# Binding a strand edge and its loops on the LRP3 CUB domain

A binder at this site has to satisfy two kinds of chemistry at once. The target, a CUB domain of human low-density lipoprotein receptor-related protein 3, exposes a strand edge whose backbone needs hydrogen-bond partners. Nonpolar side chains flank that edge, while the surrounding loops carry charges of both signs.

Target sequence: CSGKLEQHTERRGVIYSPAWPLNYPPGTNCSWYIQGDRGDMITISFRNFDVEESHQCSLDWLLLGPAAPPRQEAFRLCGSAIPPAFISARDHVWIFFHSDASSSGQAQGFRLSYIRG

Starting 93-residue minibinder: NLARIFREVRRIARRGDADAAMRELARLLTENGYRVELLMELPGEASEYPDNPYFTDAEEFLRKLRPIERLLEAGQPVVFWFKGSLYRIARRQ

Structure prediction before any mutation:
């Protein structure tokens, strides 16, 4: 994590929060980029999701969006409910995870899978 | 009866009218036991241009209908963008 971009071009794959299956550490920034072929849509599904809840997901969050850097209009996620499957707007998707320095260390994070086609 | 719904929605989208196709998708799903919820709406002007990352024309919407249908057939809720609007579809419990 720590400023490293993981690039994904496979037709399917799995992405984990830092330290998975252990709880994610505070103070992290992680980026992933999934690139499909022209005409692809990318479907992201969650098997596990527990990102410490905060007002408007302002502290710890996972964000799925078509642009880097992250924008306010992107879809932010936090809490412990499994998010619905997400279909990308384009043939690519940026995924960003941020844990704040104040994070409790008590949430496990996420395990997501993606498939493009 | 998702197959009937998606067949009709595709027919409208093939005519080039993405807005009508999306409205019909929402109407038919709502009448058939689904909840279609608007989660977020970005300023509309930015979403109307092709170089906007949230732009959706009828051709793109047609491609999006397949994974939406598959997820709903599997009993899964789905979230997707249509022209700067973020929708959630799930079976009503």
């Amino acid at each position: 994590c720590s400023g490293k971009l993981e690039q994904h071009t496979e037709r399917r794959g799995v992405i984990y929060s830092p330290a998975w299956p252990l709880n994610y550490p505070p103070g992290t920034n992680c980026s992933w980029y999934i690139q499909g072929d022209r005409g692809d849509m990318i479907t992201i599904s969650f098997r596990n999701f527990d990102v410490e809840e905060s007002h408007q997901c302002s502290l710890d969050w996972l964000l799925l969006g078509p642009a880097a850097p992250p924008r306010q209009e992107a879809f932010r996620l936090c809490g412990s409910a499994i998010p619905p499957a997400f279909i990308s707007a384009r043939d690519h998707v940026w995924i960003f995870f941020h844990s704040d320095a104040s994070s409790s260390g008590q949430a496990q994070g996420f395990r997501l899978s993606y498939i493009r086609g | 009866n998702l197959a009937r719904i998606f067949r009709e929605v595709r027919r409208i989208a093939r005519r080039g009218d993405a807005d009508a196709a999306m409205r019909e998708l929402a109407r038919l799903l709502t009448e058939n036991g689904y909840r279609v919820e608007l989660l977020m709406e970005l300023p509309g002007e930015a979403s109307e241009y092709p170089d906007n990352p949230y732009f959706t024309d009828a051709e793109e919407f047609l491609r999006k209908l397949r994974p939406i249908e598959r997820l709903l057939e599997a009993g899964q809720p789905v979230v997707f963008w249509f022209k700067g609007s973020l929708y959630r579809i799930a079976r009503r419990q």

All structures and binding outcomes here were predicted by computation, and none was measured.

In the starting model, the binder's second strand and the loop before it paired with the target backbone at Ala85 and Ile87. Binder helix 3 lay across target Met41 and Ile87, and a long binder loop reached target Pro66 and Arg90. Swaps always refer to binder positions, and each trial was built on the best design so far.

## Helix 3 and the neighboring strands

Trial 1 made the swap K64S in helix 3, where the lysine had rested against target Met41. If tested, this variant should come out behind the starting design. The model gave it no reliable pose, so its contacts were unknown. Lysine has a long hydrocarbon stem, and serine may have been too short to replace it.

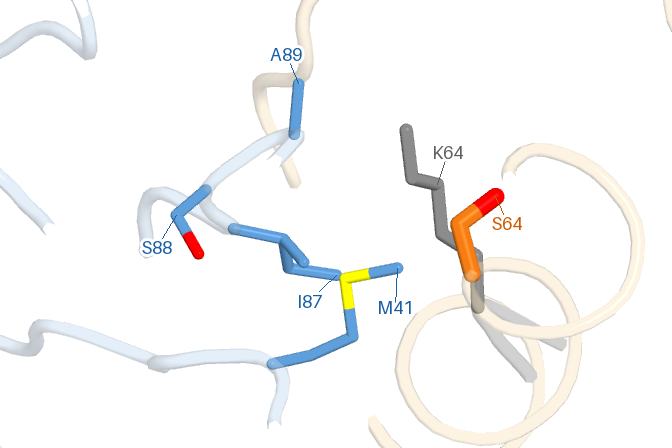
K64S beside target Met41, Ile87 and Ala89, with the old side chain in gray, the new one in orange and target residues in blue. In every panel, a dashed line is a polar contact in that particular model; a bond that most other predictions lack is treated as absent in the text.

Trial 2 combined F80D+L86I. Binder Phe80, in strand 2, had only grazed target Ile87, while Leu86, in strand 3, lay against target Phe75. The change seemed to hurt predicted binding badly, and the complex could not be placed with confidence. Replacing an aromatic ring with a charge may have unsettled the binder's sheet, but the two swaps could not be judged separately.

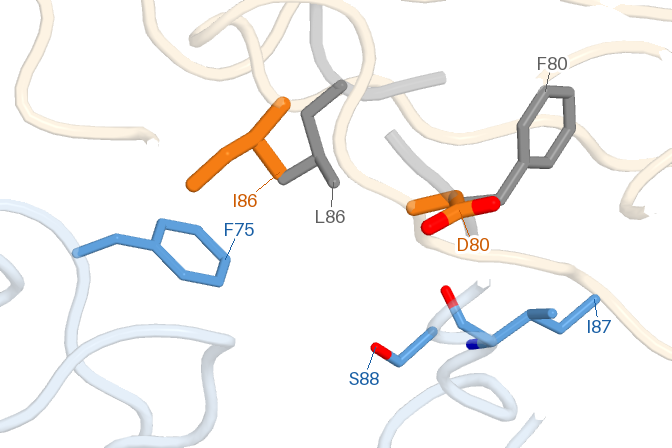
F80D+L86I with target Phe75, Ile87 and Ser88.

Trial 3 tried P50F+K64Y. The backbone of binder Pro50, in the long loop, had hydrogen-bonded to target Arg90, and Lys64 had touched target Met41. In the model, the pair made the binder less sticky toward the target. Again no dependable pose emerged. Either ring might have been too bulky for its place.

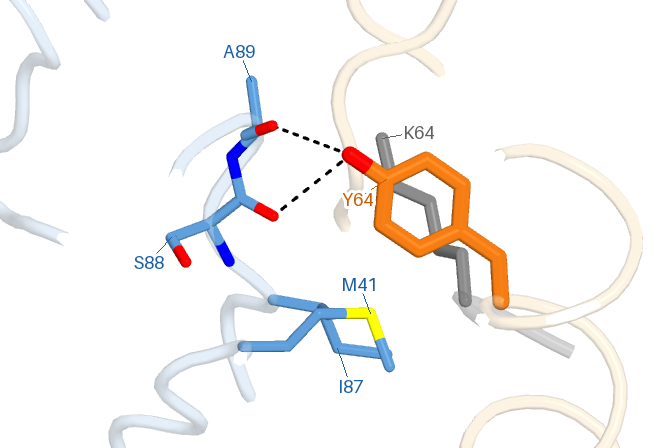
K64Y with target Met41, Ile87 and Ala89.

Trial 4 made K64L alone, replacing the same lysine on target Met41. Relative to the best design so far, it made the predicted interaction much stronger, and it was carried forward. Leucine reached target Ile87 and Ala89 as well as Met41. These three form a nonpolar patch, which a compact, branched hydrocarbon could probably fill without bringing a charge along. The long loop also adjusted: binder Tyr49 settled against target Pro66 and Arg90, while Pro53 and Tyr54 left that proline and Asn52 traded its hydrogen bond to the arginine for packing.

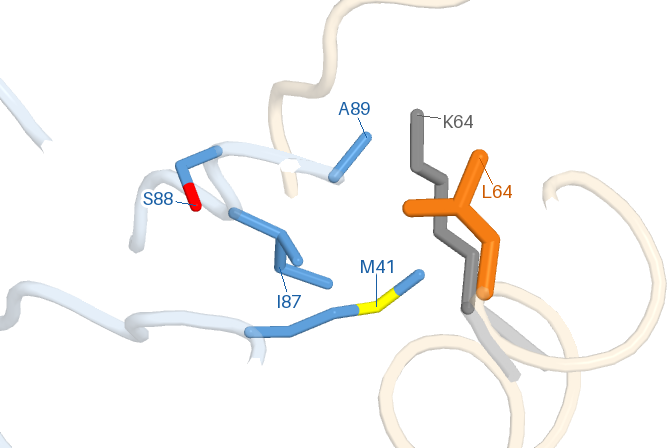
K64L with target Met41, Ile87 and Ala89.

Trial 5 changed strand 2 with V79L+W81F. Binder Val79 had touched target Pro84 and formed backbone hydrogen bonds with Ala85 and Ile87, while Trp81 lay on target Pro66 and Phe86. The binder carrying both swaps was predicted to outperform the best design so far, and both were kept. Leu79 preserved the strand pairing and touched target Phe75 and Phe86 along with Pro84. Phe81 kept the tryptophan's partners, and binder Arg88 came to rest on target Pro84. A longer side chain beside a smaller ring may have fitted this aromatic surface more closely, though neither swap was tested alone.

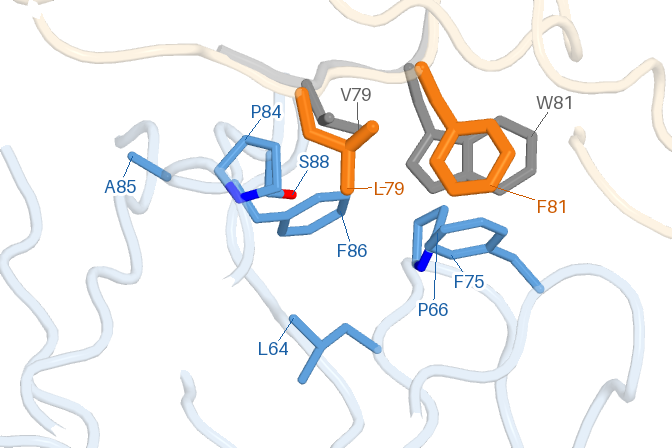
V79L+W81F with target Pro66, Phe75, Pro84 and Phe86.

## The surface around target Met41 and Ile87

Trial 6 introduced L64F+V78E. Binder Leu64 had covered target Met41, Ile87 and Ala89, and Val78, in strand 2, also leaned on that isoleucine. The variant was expected to be far less able to bind. Its pose was too uncertain to read. Phenylalanine may have crowded the patch, or glutamate may have put a charge against nonpolar surface.

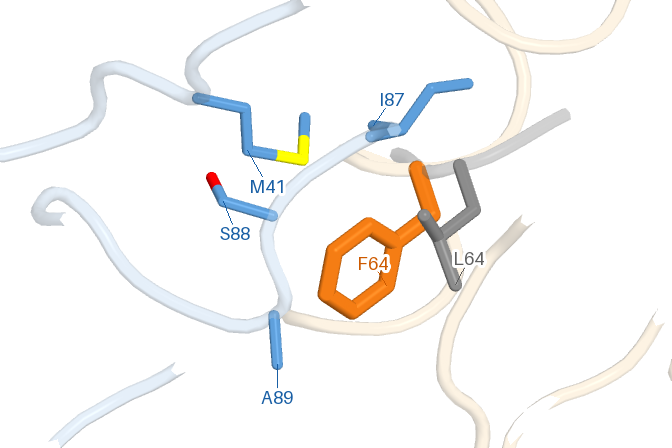
L64F with target Met41, Ile87 and Ala89.

Trial 7 paired L39I+L64M, changing a loop leucine on target Phe75 and the helix leucine on the Met41 patch. If tested, this design should rank below the best design so far. Both new residues kept their predecessors' partners, so the contacts did not explain the decline. Methionine's greater flexibility was one possible cost.

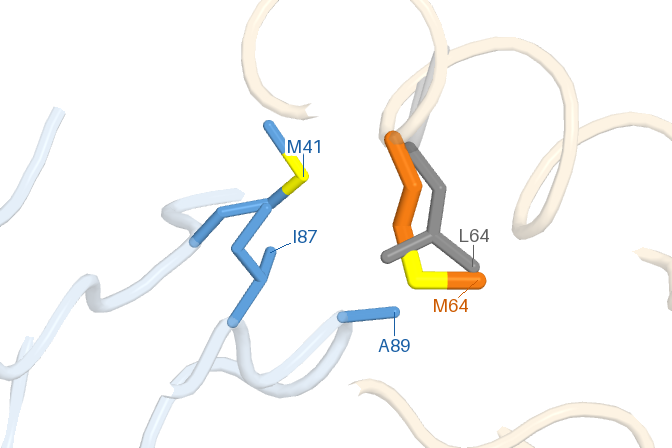
L64M with target Met41, Ile87 and Ala89.

Trial 8 used L64M+L71M. Binder Leu71, two helical turns beyond Leu64, had touched target Ala85 and Ile87. This change appeared to do serious harm to predicted binding. Met64 now touched only target Ala89, and Met71 only Ala85, so both had let go of Ile87, and the first of Met41 too. Losing that nonpolar cover probably mattered, and suggested that hydrophobicity needed the appropriate shape to be useful.

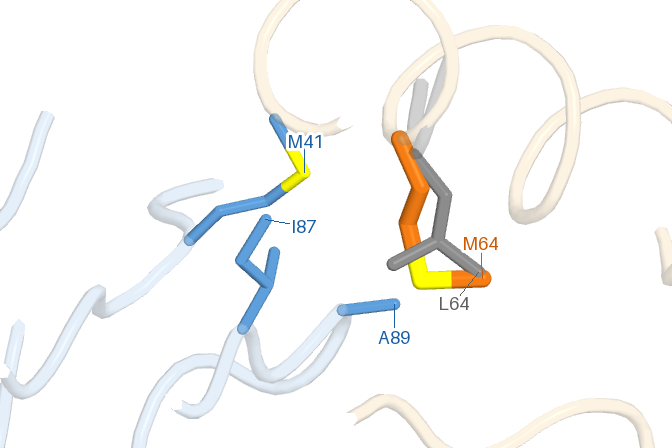
L64M with target Met41, Ile87 and Ala89.

Trial 9 made E41P+L71H. Binder Glu41, in the long loop, had no consistent target contact, while Leu71 lay on target Ala85 and Ile87. The pair rendered the modelled binder stickier, and both swaps were carried forward. Pro41 packed against target Phe75, His71 kept Ile87 but not Ala85, and binder Glu45 gained a contact with target Ala74. Proline may have steadied the loop while offering a nonpolar ring to the phenylalanine, but the gain could not be assigned to either swap.

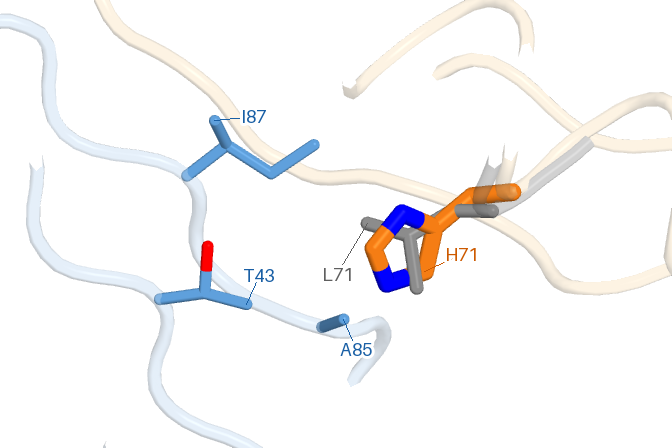
L71H with target Thr43, Ala85 and Ile87.

## Loop contacts and the rim near target Arg90

Trial 10 tested E48P+P77Q. Binder Glu48 had packed on target Arg71 and shared a backbone hydrogen bond with it. Pro77, just before strand 2, had touched target Pro84 and bonded to the Ala85 backbone. Compared with the best design so far, the predicted interaction became much weaker. Pro48 made no lasting contact, and Gln77 kept the packing but lost the hydrogen bond. Proline lacks an amide hydrogen and restricts the backbone, which may have broken the pairing at 48, while glutamine may have loosened the approach to the strand.

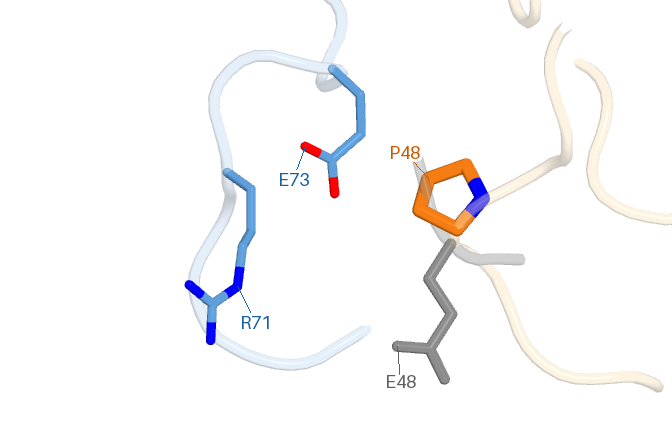
E48P with target Arg71 and Glu73.

Trial 11 combined R63L+F80L. Binder Arg63, in helix 3, had hydrogen-bonded to the backbone of target Gly39 and lain against Met41, whereas Phe80 only brushed target Ile87. This binder was predicted to underperform the best design so far. Leu63 could not form the hydrogen bond and scarcely reached Met41, which binder Leu64 also lost. Leu80 remained marginal. The contacts pointed toward the missing arginine, although an effect of F80L on the fold could not be excluded.

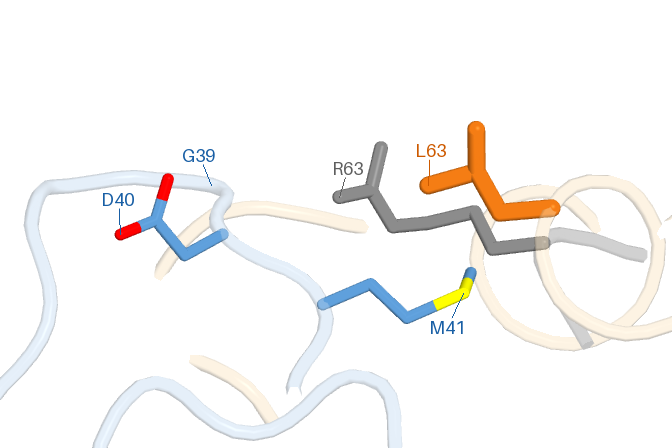
R63L with target Gly39, Asp40 and Met41.

Trial 12 made the single swap P50L. The proline had packed on target Pro66 and Ala67, with its backbone bonded to Arg90. The variant was expected to leave the binder much less able to bind. Leu50 kept only a faint contact with target Arg90, and the hydrogen bond passed to binder Asp51. Binder Tyr49 lost the arginine, and Leu64 lost target Ile87. Proline's rigid ring probably held a loop shape on which other contacts depended, consistent with the setback when phenylalanine was tried there.

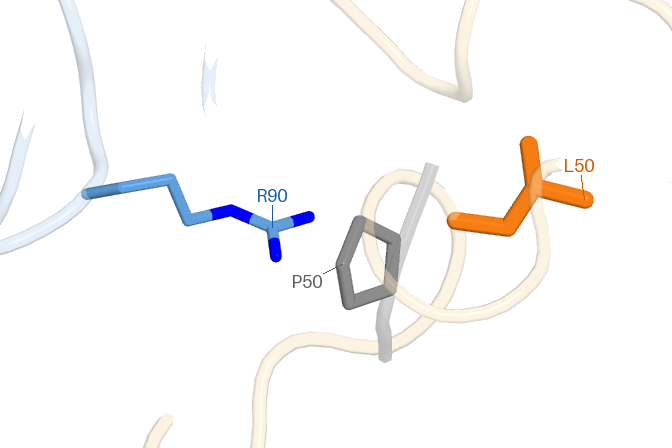
P50L near target Arg90, with the old binder laid onto the new pose.

Trial 13 made R63D alone, replacing the arginine that met target Gly39 and Met41. If tested, it should fall far behind the best design so far. Aspartate still touched Met41 but lost the Gly39 hydrogen bond, and the pose shifted, taking binder Tyr49 off target Pro66 and Arg90. Like leucine, aspartate lacks arginine's reach and hydrogen-bond donors. Its negative charge near target Asp40 may have added a further penalty.

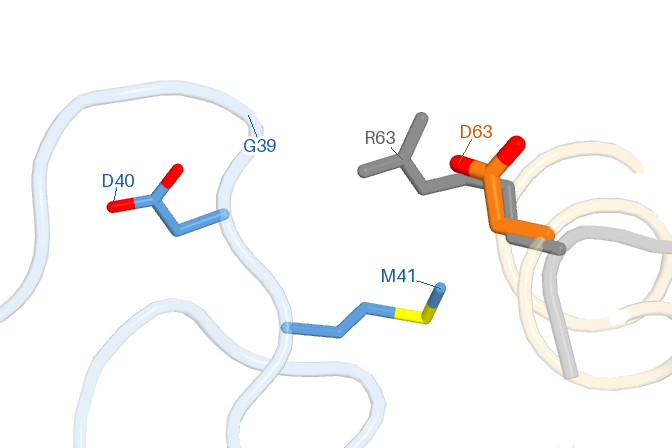
R63D with target Gly39, Asp40 and Met41.

Trial 14 changed helix 3 with E60Y+L64Q. Binder Glu60 had touched target Ala89 and formed a salt bridge with Arg90, and Leu64 had spanned the Met41 patch. The change seemed to hurt greatly in the prediction. Tyr60 packed on target Met41 and Ala89 and bonded to the Ser88 backbone, but the salt bridge was gone. Gln64 retained only Met41, and binder Tyr49 and Pro50 lost their holds on target Arg90. Tyrosine's new contacts apparently could not offset the lost charge pair and a polar amide on the nonpolar patch.

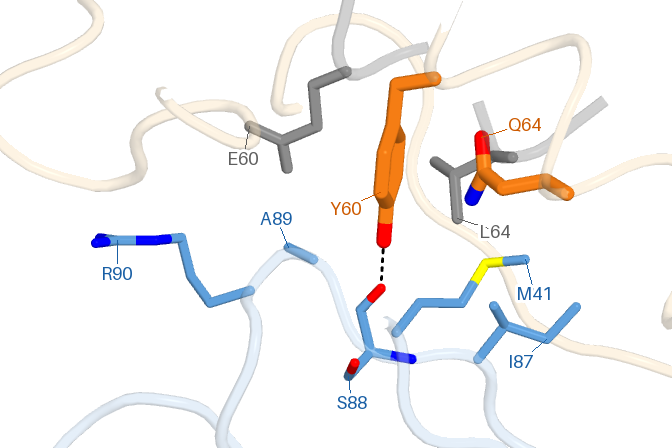
E60Y+L64Q with target Met41, Ile87, Ser88, Ala89 and Arg90.

Trial 15 altered the long loop with Y49D+Y54W. Binder Tyr49 had lain on target Pro66 and Arg90, and Tyr54 on target Arg38. The modelled binder was about as sticky as before, and the swaps were not kept. Asp49 formed a salt bridge with Arg90 but sat close to the like charge of target Glu73. Trp54 stayed on Arg38, and binder Pro50 lost its hydrogen bond. The gains and losses may simply have cancelled.

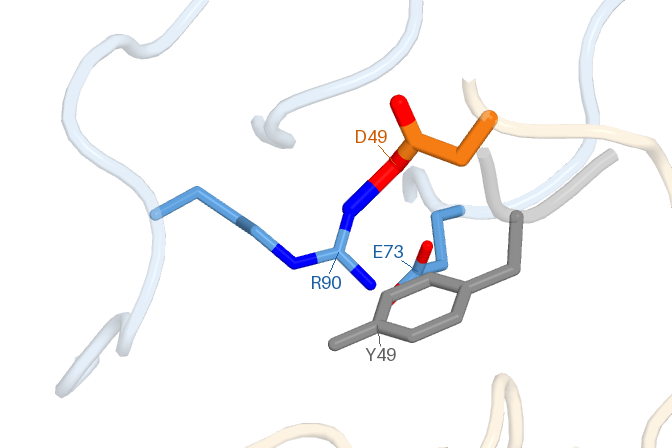
Y49D with target Glu73 and Arg90, with the old binder laid onto the new pose.

## Backbone pairing on either side of target Phe75

Trial 16 made A46D+L79I. Binder Ala46, in the long loop, had touched target Arg71 and formed backbone hydrogen bonds with Glu73 and Ala74. Leu79 had packed on target Pro84 and Phe86 while pairing with Ala85 and Ile87. Relative to the best design so far, the predicted interaction was far weaker. Ile79 kept those contacts and also touched target Phe75, but Asp46 had no stable contact, and binder Leu64 and His71 slipped off target Ile87. Aspartate may have been too large for the close backbone approach, or repelled by Glu73.

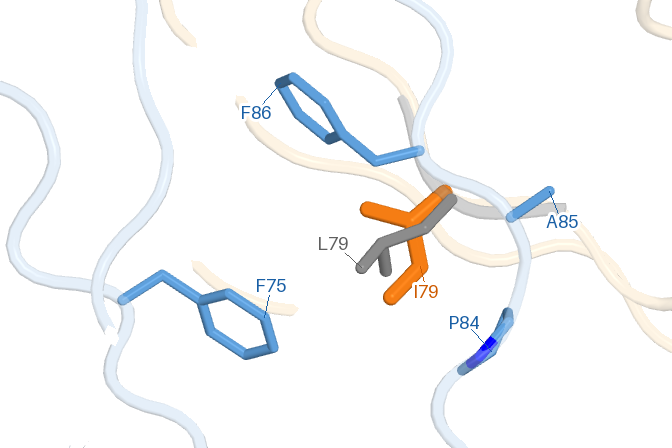
L79I with target Phe75, Pro84, Ala85 and Phe86.

Trial 17 replaced the same loop alanine and strand leucine with A46Q+L79Y. This binder was predicted to underperform the best design so far by a wide margin. Tyr79 kept the strand pairing and touched target Phe75, Pro84 and Phe86, although binder Pro77 lost its bond to Ala85. Gln46 disengaged just as aspartate had. Since a neutral side chain also lost the loop contacts, size looked a likelier explanation than charge alone, but both trials also changed position 79.

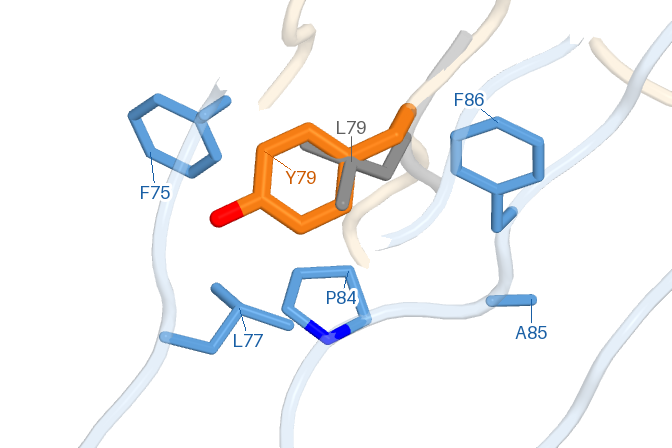
L79Y with target Phe75, Pro84, Ala85 and Phe86.

## What this target wants from a binder

The best design overall came from trial 9 and carried E41P+K64L+L71H+V79L+W81F. It was predicted to bind far better than the start, with a confidently modelled interface.

Final sequence: NLARIFREVRRIARRGDADAAMRELARLLTENGYRVELLMPLPGEASEYPDNPYFTDAEEFLRLLRPIERHLEAGQPVLFFFKGSLYRIARRQ

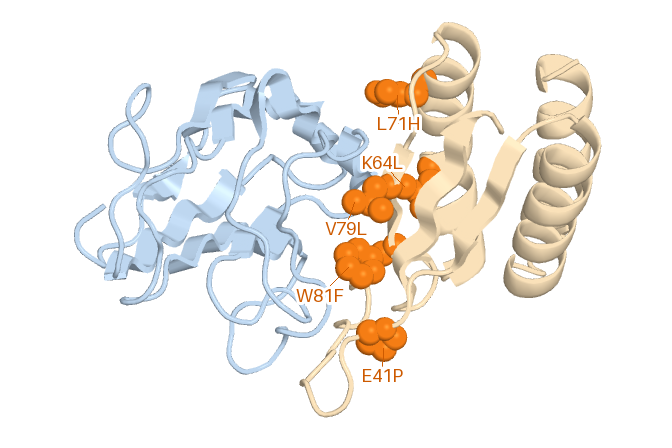
The final complex, with the target in pale blue, the binder in pale orange and the side chains that differ from the start as orange spheres.

The predictions favored a nonpolar center held in register by backbone hydrogen bonds. The clearest preference was for leucine at binder position 64, covering target Met41, Ile87 and Ala89. Binder Pro77 and Leu79 paired with the target's strand edge, and Leu79 and Phe81 covered target Phe86. Phe81, Pro41 and Leu86 gathered around target Phe75, while Val78 and His71 flanked target Ile87. The evidence for Leu79 with Phe81, and for Pro41 with His71, applied only to the pairs.

At the rim, the models favored a long hydrogen-bond donor at binder position 63, arginine, reaching target Gly39, and a rigid proline at 50. Less directly, they supported an acid at 60 facing target Arg90, a small residue at 46, and a backbone at 48 free to pair with target Arg71. Binder positions 49 and 54 tolerated a joint change without gain.

The predictions argued against serine at binder position 64, an acid at 63 and leucine at 50. With less certainty, because the swaps came in pairs, they also disfavored aromatics, methionine or glutamine at 64, acids at 78 or 80, proline at 48 and larger side chains at 46. New contacts generally did not make up for lost backbone pairing or lost cover over target Ile87.